Side-chain changes in a minibinder against a Bifidobacterium DUF2442 protein

The starting design is a 93-residue minibinder that rests its second and third helices, and the loop between them, against a DUF2442 domain-containing protein from Bifidobacterium. All structures and binding effects here are computed predictions, not experimental findings.

Target sequence: MCDGVVLVTDAVPLDGHRVAIRFSDGYSGVLDMAKYFGYPAFAGLNDPAVFATARAGLGTVLWGDGDIDVAPDTAREEAVPLGA

Starting binder sequence: SRRRVAELRRRMEELARKIEAAKEFSEETLAELYVLLNAIQQEANPQGMSSGLMKDFGKILEAPPPEALVLMRPLAQKAIGKADAVIAAIDAQ

Along binder helix 2, Tyr34 lies against target Leu7 and Leu58, while Asn38, Gln41, Gln42 and Asn45 follow the target from Asp69 to Glu77. Binder loop residues Ser50, Ser51 and Gly52 gather around target Asp69. On helix 3, Met54 meets target Leu58 and Thr60, and Lys55 pairs with target Asp65. Each round changes the incumbent, meaning the best binder so far.

Problem: Binder Asn38, on helix 2, rests against target Pro72. Should Asn38Leu be considered a downgrade from the starting design?

Solution: No, it is a predicted upgrade and becomes the incumbent. Leu38 keeps the contact with target Pro72, although binder Gln41 loses its hydrogen bond to the backbone of target Val70. A nonpolar side chain probably suits the proline ring better than an amide of similar size.

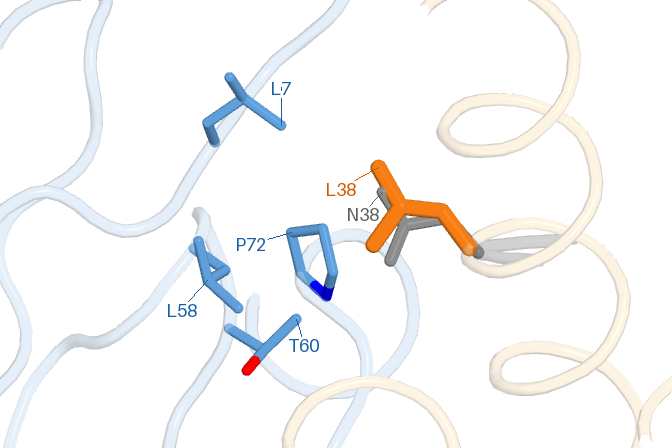
Asn38Leu near target Leu7, Leu58, Thr60 and Pro72, with the old side chain gray, the new one orange and target residues blue. These views use one predicted model apiece and draw its polar contacts as dashes; a bond that most other predictions lack is treated as absent in the text.

Problem: Binder Ala31, on helix 2, has no lasting contact with the target. Would Ala31Lys bind any differently from the incumbent?

Solution: No, predicted binding is essentially the same, and the incumbent stays. Lys31 finds no regular partner either, which probably explains the indifference.

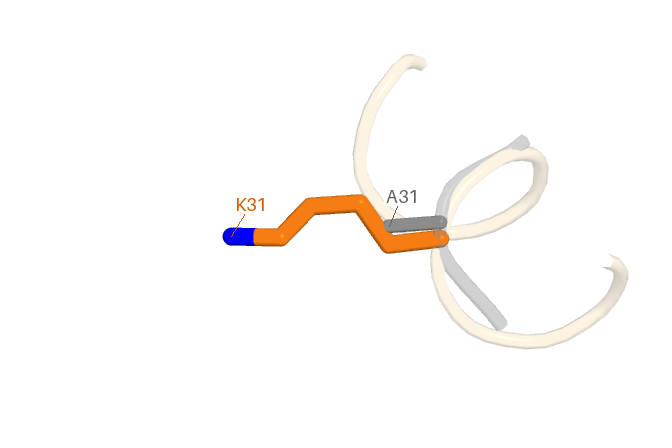
Ala31Lys, with no target residue close enough to be drawn.

Problem: Binder Leu38 now sits on target Pro72. Does Leu38Phe enhance binding?

Solution: No, it greatly reduces predicted binding. The ring reaches target Val5, Leu7 and Thr60 as well as Pro72, but binder Tyr34 loses its packing against target Leu58. The extra bulk seems to crowd a neighbor, so touching more of the target need not help.

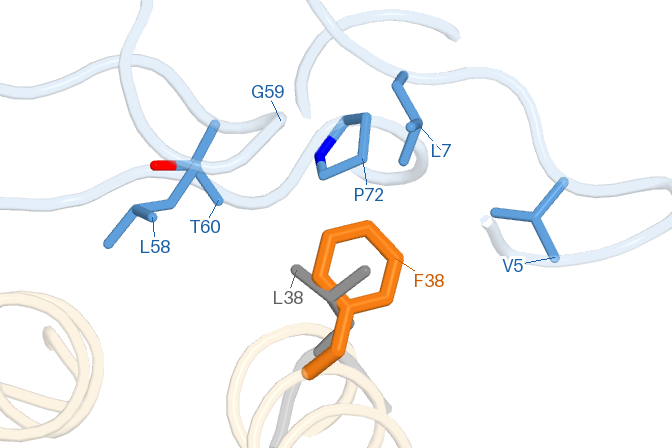
Leu38Phe among target Val5, Leu7, Leu58, Thr60 and Pro72.

Problem: Binder Glu14, on helix 1, makes no consistent target contact, while Gln41, on helix 2, hydrogen-bonds to target Asp69 and lies against it and Ala71. Is Glu14Ala/Gln41Arg a downgrade?

Solution: Yes, a large predicted downgrade, with no reliable placement on the target. Arginine may be too long for the glutamine's site, though neither change is tested alone.

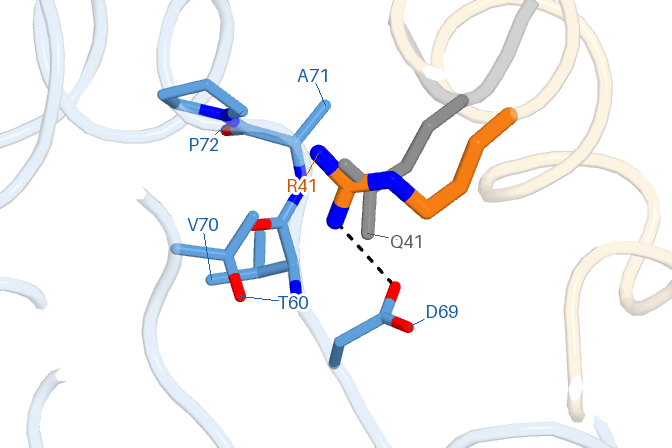
Gln41Arg beside target Thr60, Asp69, Val70 and Ala71.

Problem: On binder helix 3, Met54 leans on target Leu58 and Thr60, and Phe57 grazes that leucine. Would Met54His/Phe57Trp bind any differently?

Solution: Yes, it is predicted to bind far more weakly. His54 meets target Leu58, Leu62 and Gly66, while Trp57 remains peripheral. The binder shifts, gaining contacts elsewhere but losing Leu38's contact with target Pro72 and Gln41's hydrogen bond to target Asp69. Either new ring could be disturbing the fit.

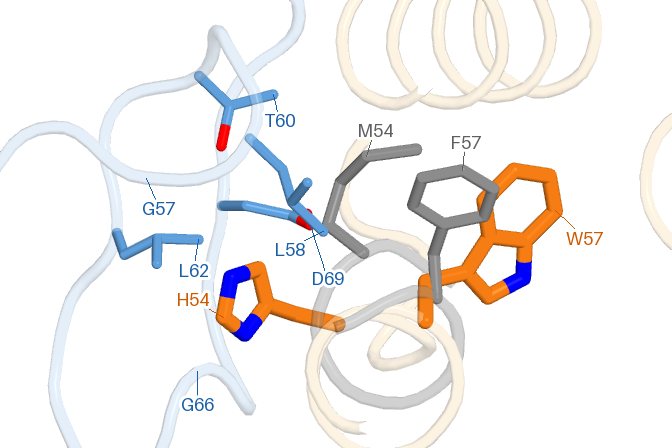
Met54His/Phe57Trp near target Leu58, Thr60, Leu62 and Gly66.

Problem: Binder Tyr34 lies against target Leu58 and hydrogen-bonds to its backbone, while binder Met54 covers target Leu58 and Thr60. Does Tyr34His/Met54Arg enhance binding?

Solution: No, modelled binding falls sharply. His34 keeps the hydrogen bond, but Arg54 trades its packing for a bond to the backbone of target Asp65. The binder shifts again, loosening its hold on target Pro72 and Asp69. More polar side chains may suit this leucine patch poorly, though their effects cannot be separated.

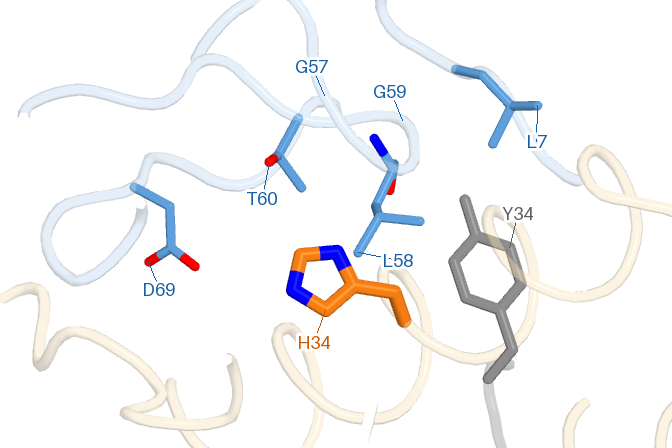
Tyr34His beside target Leu7, Leu58 and Thr60.

Problem: Tyr34Trp enlarges the binder ring that rests on target Leu58 and bonds to its backbone. Should this count as a downgrade?

Solution: Yes, a predicted downgrade. Trp34 preserves both interactions and touches target Leu7, but binder Leu38 leaves target Pro72, and binder Lys55 loses a salt bridge that the incumbent makes with target Asp67. The larger ring may fit only at a cost elsewhere.

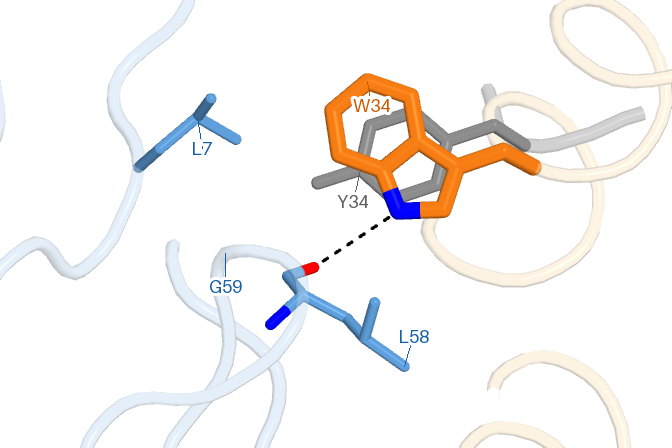
Tyr34Trp near target Leu7, Leu58 and Gly59.

Problem: Tyr34Val puts a short, branched side chain in place of the same ring on target Leu58. Would binding differ from the incumbent's?

Solution: Yes, it is expected to be far weaker, and no dependable bound arrangement emerges. Valine lacks both the reach and the hydroxyl of tyrosine, a likely reason for the loss.

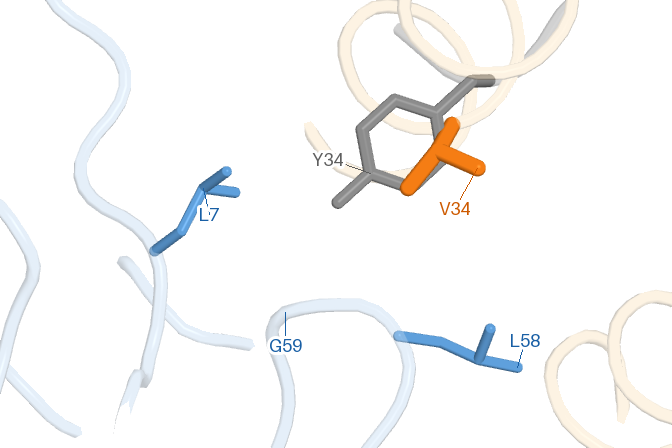
Tyr34Val with target Leu7, Leu58 and Gly59.

Problem: Binder Tyr34 holds target Leu58, and farther along helix 2, Asn45 hydrogen-bonds to the backbone of target Asp69 and Ala71 and touches Thr74. Does Tyr34Arg/Asn45Gln enhance binding?

Solution: No, it greatly reduces computed binding and leaves the binder's position uncertain. Bonds to a backbone demand precise spacing, which either replacement could upset.

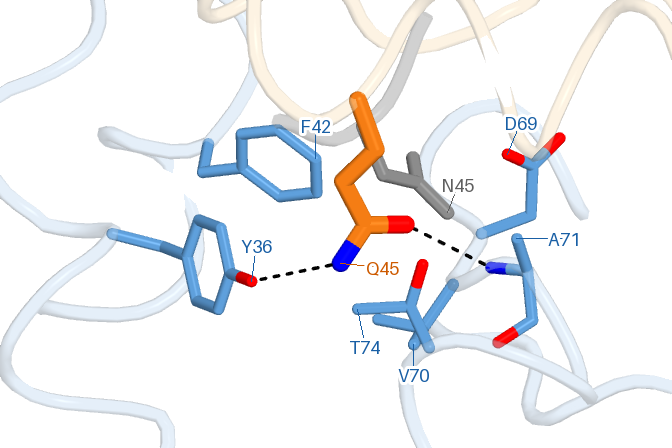
Asn45Gln among target Tyr36, Phe42, Asp69, Ala71 and Thr74.

Problem: Asn45Asp keeps the shape of the binder side chain that bonds to the backbone of target Asp69 and Ala71, while making it acidic. Is that a downgrade?

Solution: Yes, a severe predicted downgrade, without a trustworthy pose. Aspartate lacks the amide's hydrogen-bond donor and brings negative charge to an acidic surface, and both probably count against it.

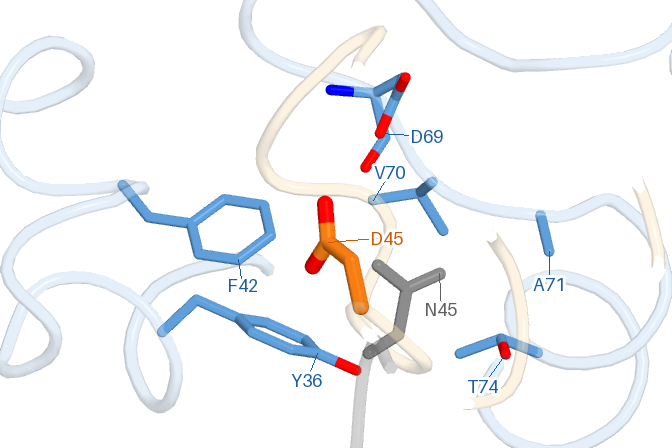
Asn45Asp laid onto the earlier design's pose, near target Asp69, Val70, Ala71 and Thr74.

Problem: Binder Gln42, on helix 2, lies against target Asp73 and hydrogen-bonds to target Glu77. Would Gln42Tyr bind any differently?

Solution: Yes, far more weakly in the prediction, which cannot place the binder with confidence. A rigid ring may be unable to follow the flexible amide into this charged site.

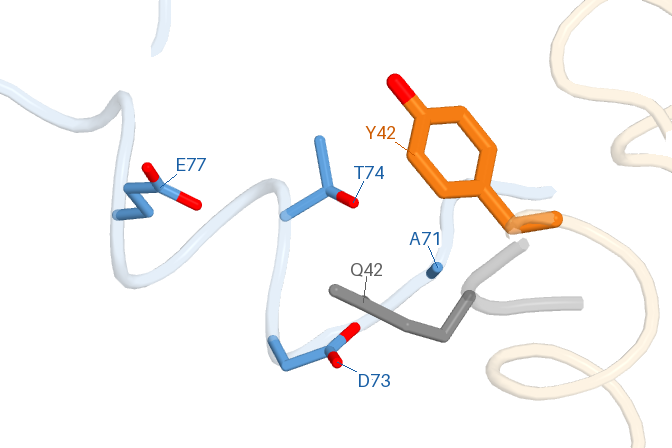
Gln42Tyr beside target Ala71, Asp73, Thr74 and Glu77.

Problem: Tyr34Leu offers an aliphatic side chain where the binder's tyrosine touches and bonds to target Leu58. Does it enhance binding?

Solution: No, predicted binding drops steeply. Leu34 only brushes target Leu58, and the hydrogen bond is gone. Among the single changes here, tryptophan costs less than valine or leucine, suggesting a need for a long aromatic side chain with a donor.

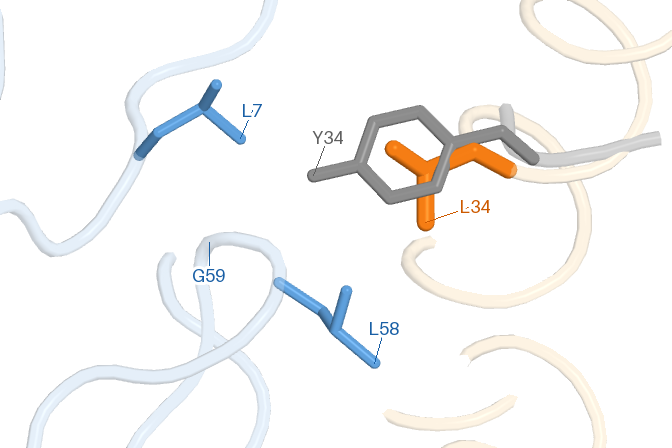
Tyr34Leu near target Leu7, Leu58 and Gly59.

Problem: Gly48, in the binder loop, skims target Tyr39, Ala41 and Phe42. Should Gly48Leu be considered a downgrade?

Solution: Yes, a computed downgrade, even though Leu48 settles against target Tyr36 and Tyr39. The contacts do not explain this; the loop may need glycine's backbone freedom.

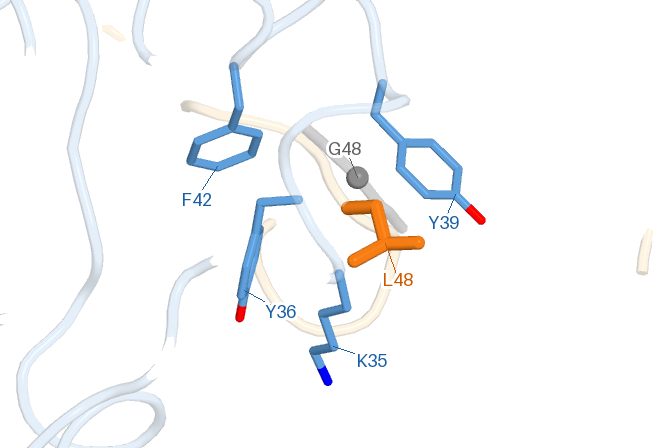
Gly48Leu beside target Lys35, Tyr36, Tyr39 and Phe42.

Problem: Binder Leu61, on helix 3, only just reaches target Leu58. Would Leu61Lys alter binding?

Solution: No, modelled binding is about the same, and the change is not kept. Lys61 has equally little contact, so this position is probably peripheral enough to tolerate a charge.

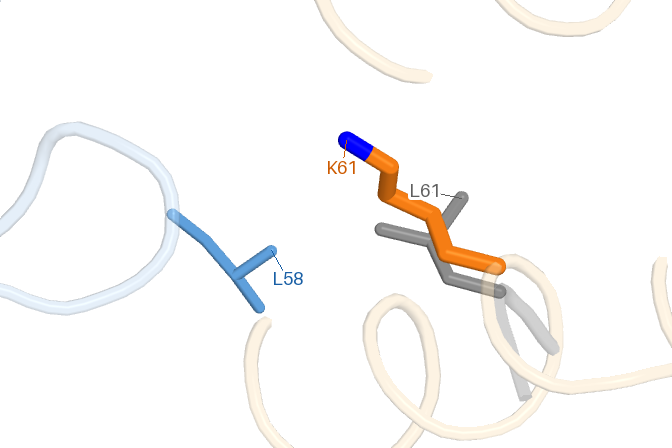
Leu61Lys near target Leu58.

Problem: The backbone of binder Gly52, in the loop, hydrogen-bonds to target Asp69. Does Gly52Asn enhance binding?

Solution: No, it greatly reduces predicted binding, and no convincing complex results. Asparagine could in principle make the same backbone bond, so crowding or an altered loop shape is the likelier cause.

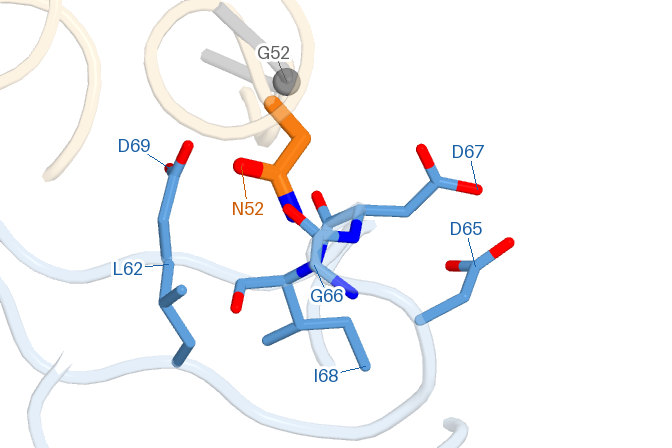
Gly52Asn laid onto the earlier design's pose, near target Leu62, Gly66, Asp67 and Asp69.

Problem: Binder Pro46, at the end of helix 2, makes glancing contact with target Tyr39. Is Pro46Arg a downgrade from the incumbent?

Solution: No, it is a large predicted upgrade and joins Asn38Leu in the incumbent. Arg46 forms a salt bridge with target Glu77. Binder Asn45 gains a hydrogen bond to target Thr74, and binder Gln41 adds packing against target Thr60 and Val70. The charge pairing probably helps, and removing proline may also steady the helix.

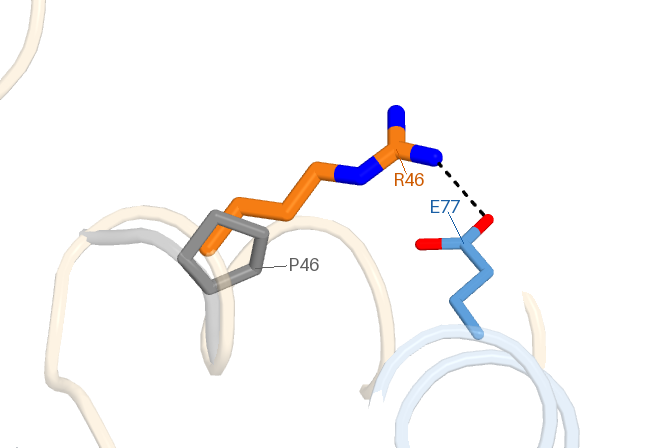
Pro46Arg beside target Glu77.

Problem: Ser51, in the binder loop, hydrogen-bonds to target Asp69 through both backbone and side chain. Would Ser51Lys bind any differently?

Solution: Yes, it is predicted to bind far more weakly. Lys51 hardly engages target Asp67 or Asp69, and binder Gly52 also loses its bond to the latter. A long cationic chain apparently cannot replace a short, well-placed hydroxyl, even beside acids.

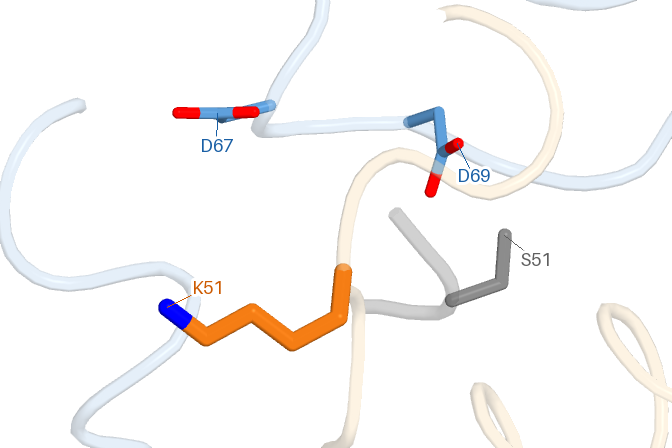
Ser51Lys near target Asp67 and Asp69.

Problem: Met49, also in the binder loop, lightly touches target Ala41 and Phe42. Does Met49Ile enhance binding?

Solution: No, computed binding is much reduced. Ile49 makes the same faint contacts, which leaves the loss unexplained, though branching close to the backbone might strain the loop.

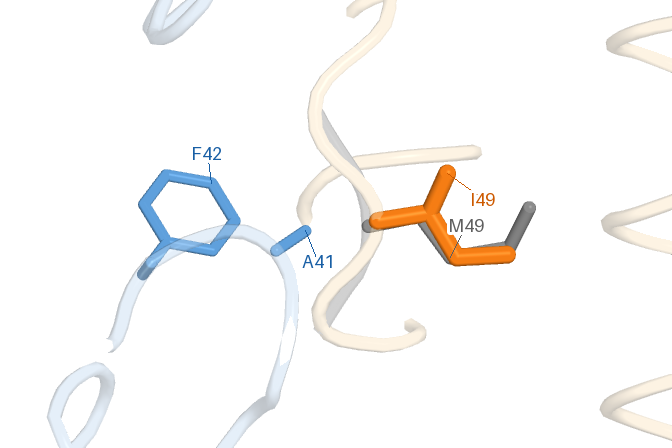
Met49Ile beside target Ala41 and Phe42.

Problem: Binder Ala31 has no regular partner, while loop residue Ser50 touches target Phe42 and hydrogen-bonds to target Asp69 and the backbone of both Asp67 and Asp69. Should Ala31Lys/Ser50Pro be considered a downgrade?

Solution: No, it is a predicted upgrade, and both changes enter the incumbent. Lys31 meets target Cys2, and Pro50 nestles against target Ala41, Phe42 and Ile68. Binder Met54 gains target Leu62, while the hydrogen bonds from binder positions 50 and 52 disappear. Proline may compensate through nonpolar packing and a stiffer loop. Ala31Lys alone makes little difference on an earlier incumbent, which hints at the proline, but Ser50Pro is never tested alone.

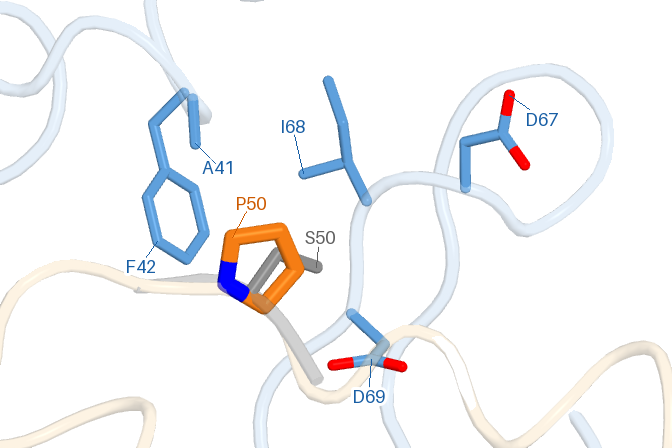
Ser50Pro among target Ala41, Phe42, Asp67, Ile68 and Asp69.

The best design overall is Ala31Lys/Asn38Leu/Pro46Arg/Ser50Pro, which has a confidently modelled interface and is predicted to bind far better than the start.

Final binder sequence: SRRRVAELRRRMEELARKIEAAKEFSEETLKELYVLLLAIQQEANRQGMPSGLMKDFGKILEAPPPEALVLMRPLAQKAIGKADAVIAAIDAQ

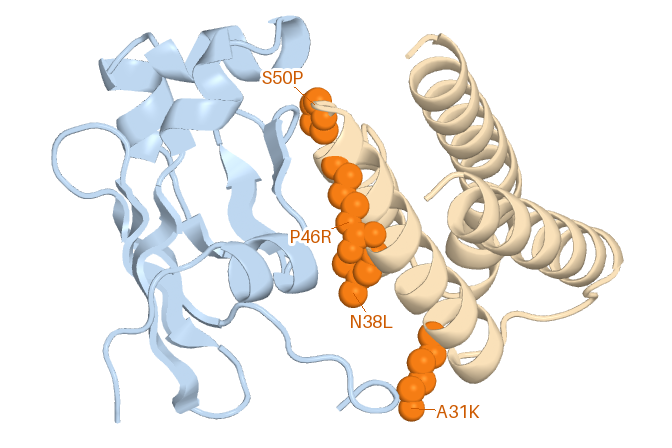
The final complex, with the target pale blue, the binder pale orange and side chains that differ from the start as orange spheres.

What does this target want from a binder? On its nonpolar patches, the predictions favor closely fitted side chains: Tyr34 reaching the backbone of target Leu58, and a medium-sized Leu38 on target Pro72. The favored design also keeps a flexible Met54 across target Leu58, Thr60 and Leu62, and places Pro50 by target Phe42 and Lys31 by target Cys2, though the support for these comes from paired changes.

Along the target's acidic stretch, the predictions favor binder amides at Gln41, Gln42 and Asn45, a small hydroxyl at Ser51 for target Asp69, and a positive Arg46 opposite target Glu77. Binder Lys55, never varied, pairs with target Asp65 and Asp67.

They disfavor larger rings at binder positions 34 and 38, aliphatic replacements for Tyr34, a ring at 42, an acid at 45 and lysine at 51. In the loop, they favor leaving Gly48, Met49 and Gly52 as they are, however few contacts these residues make.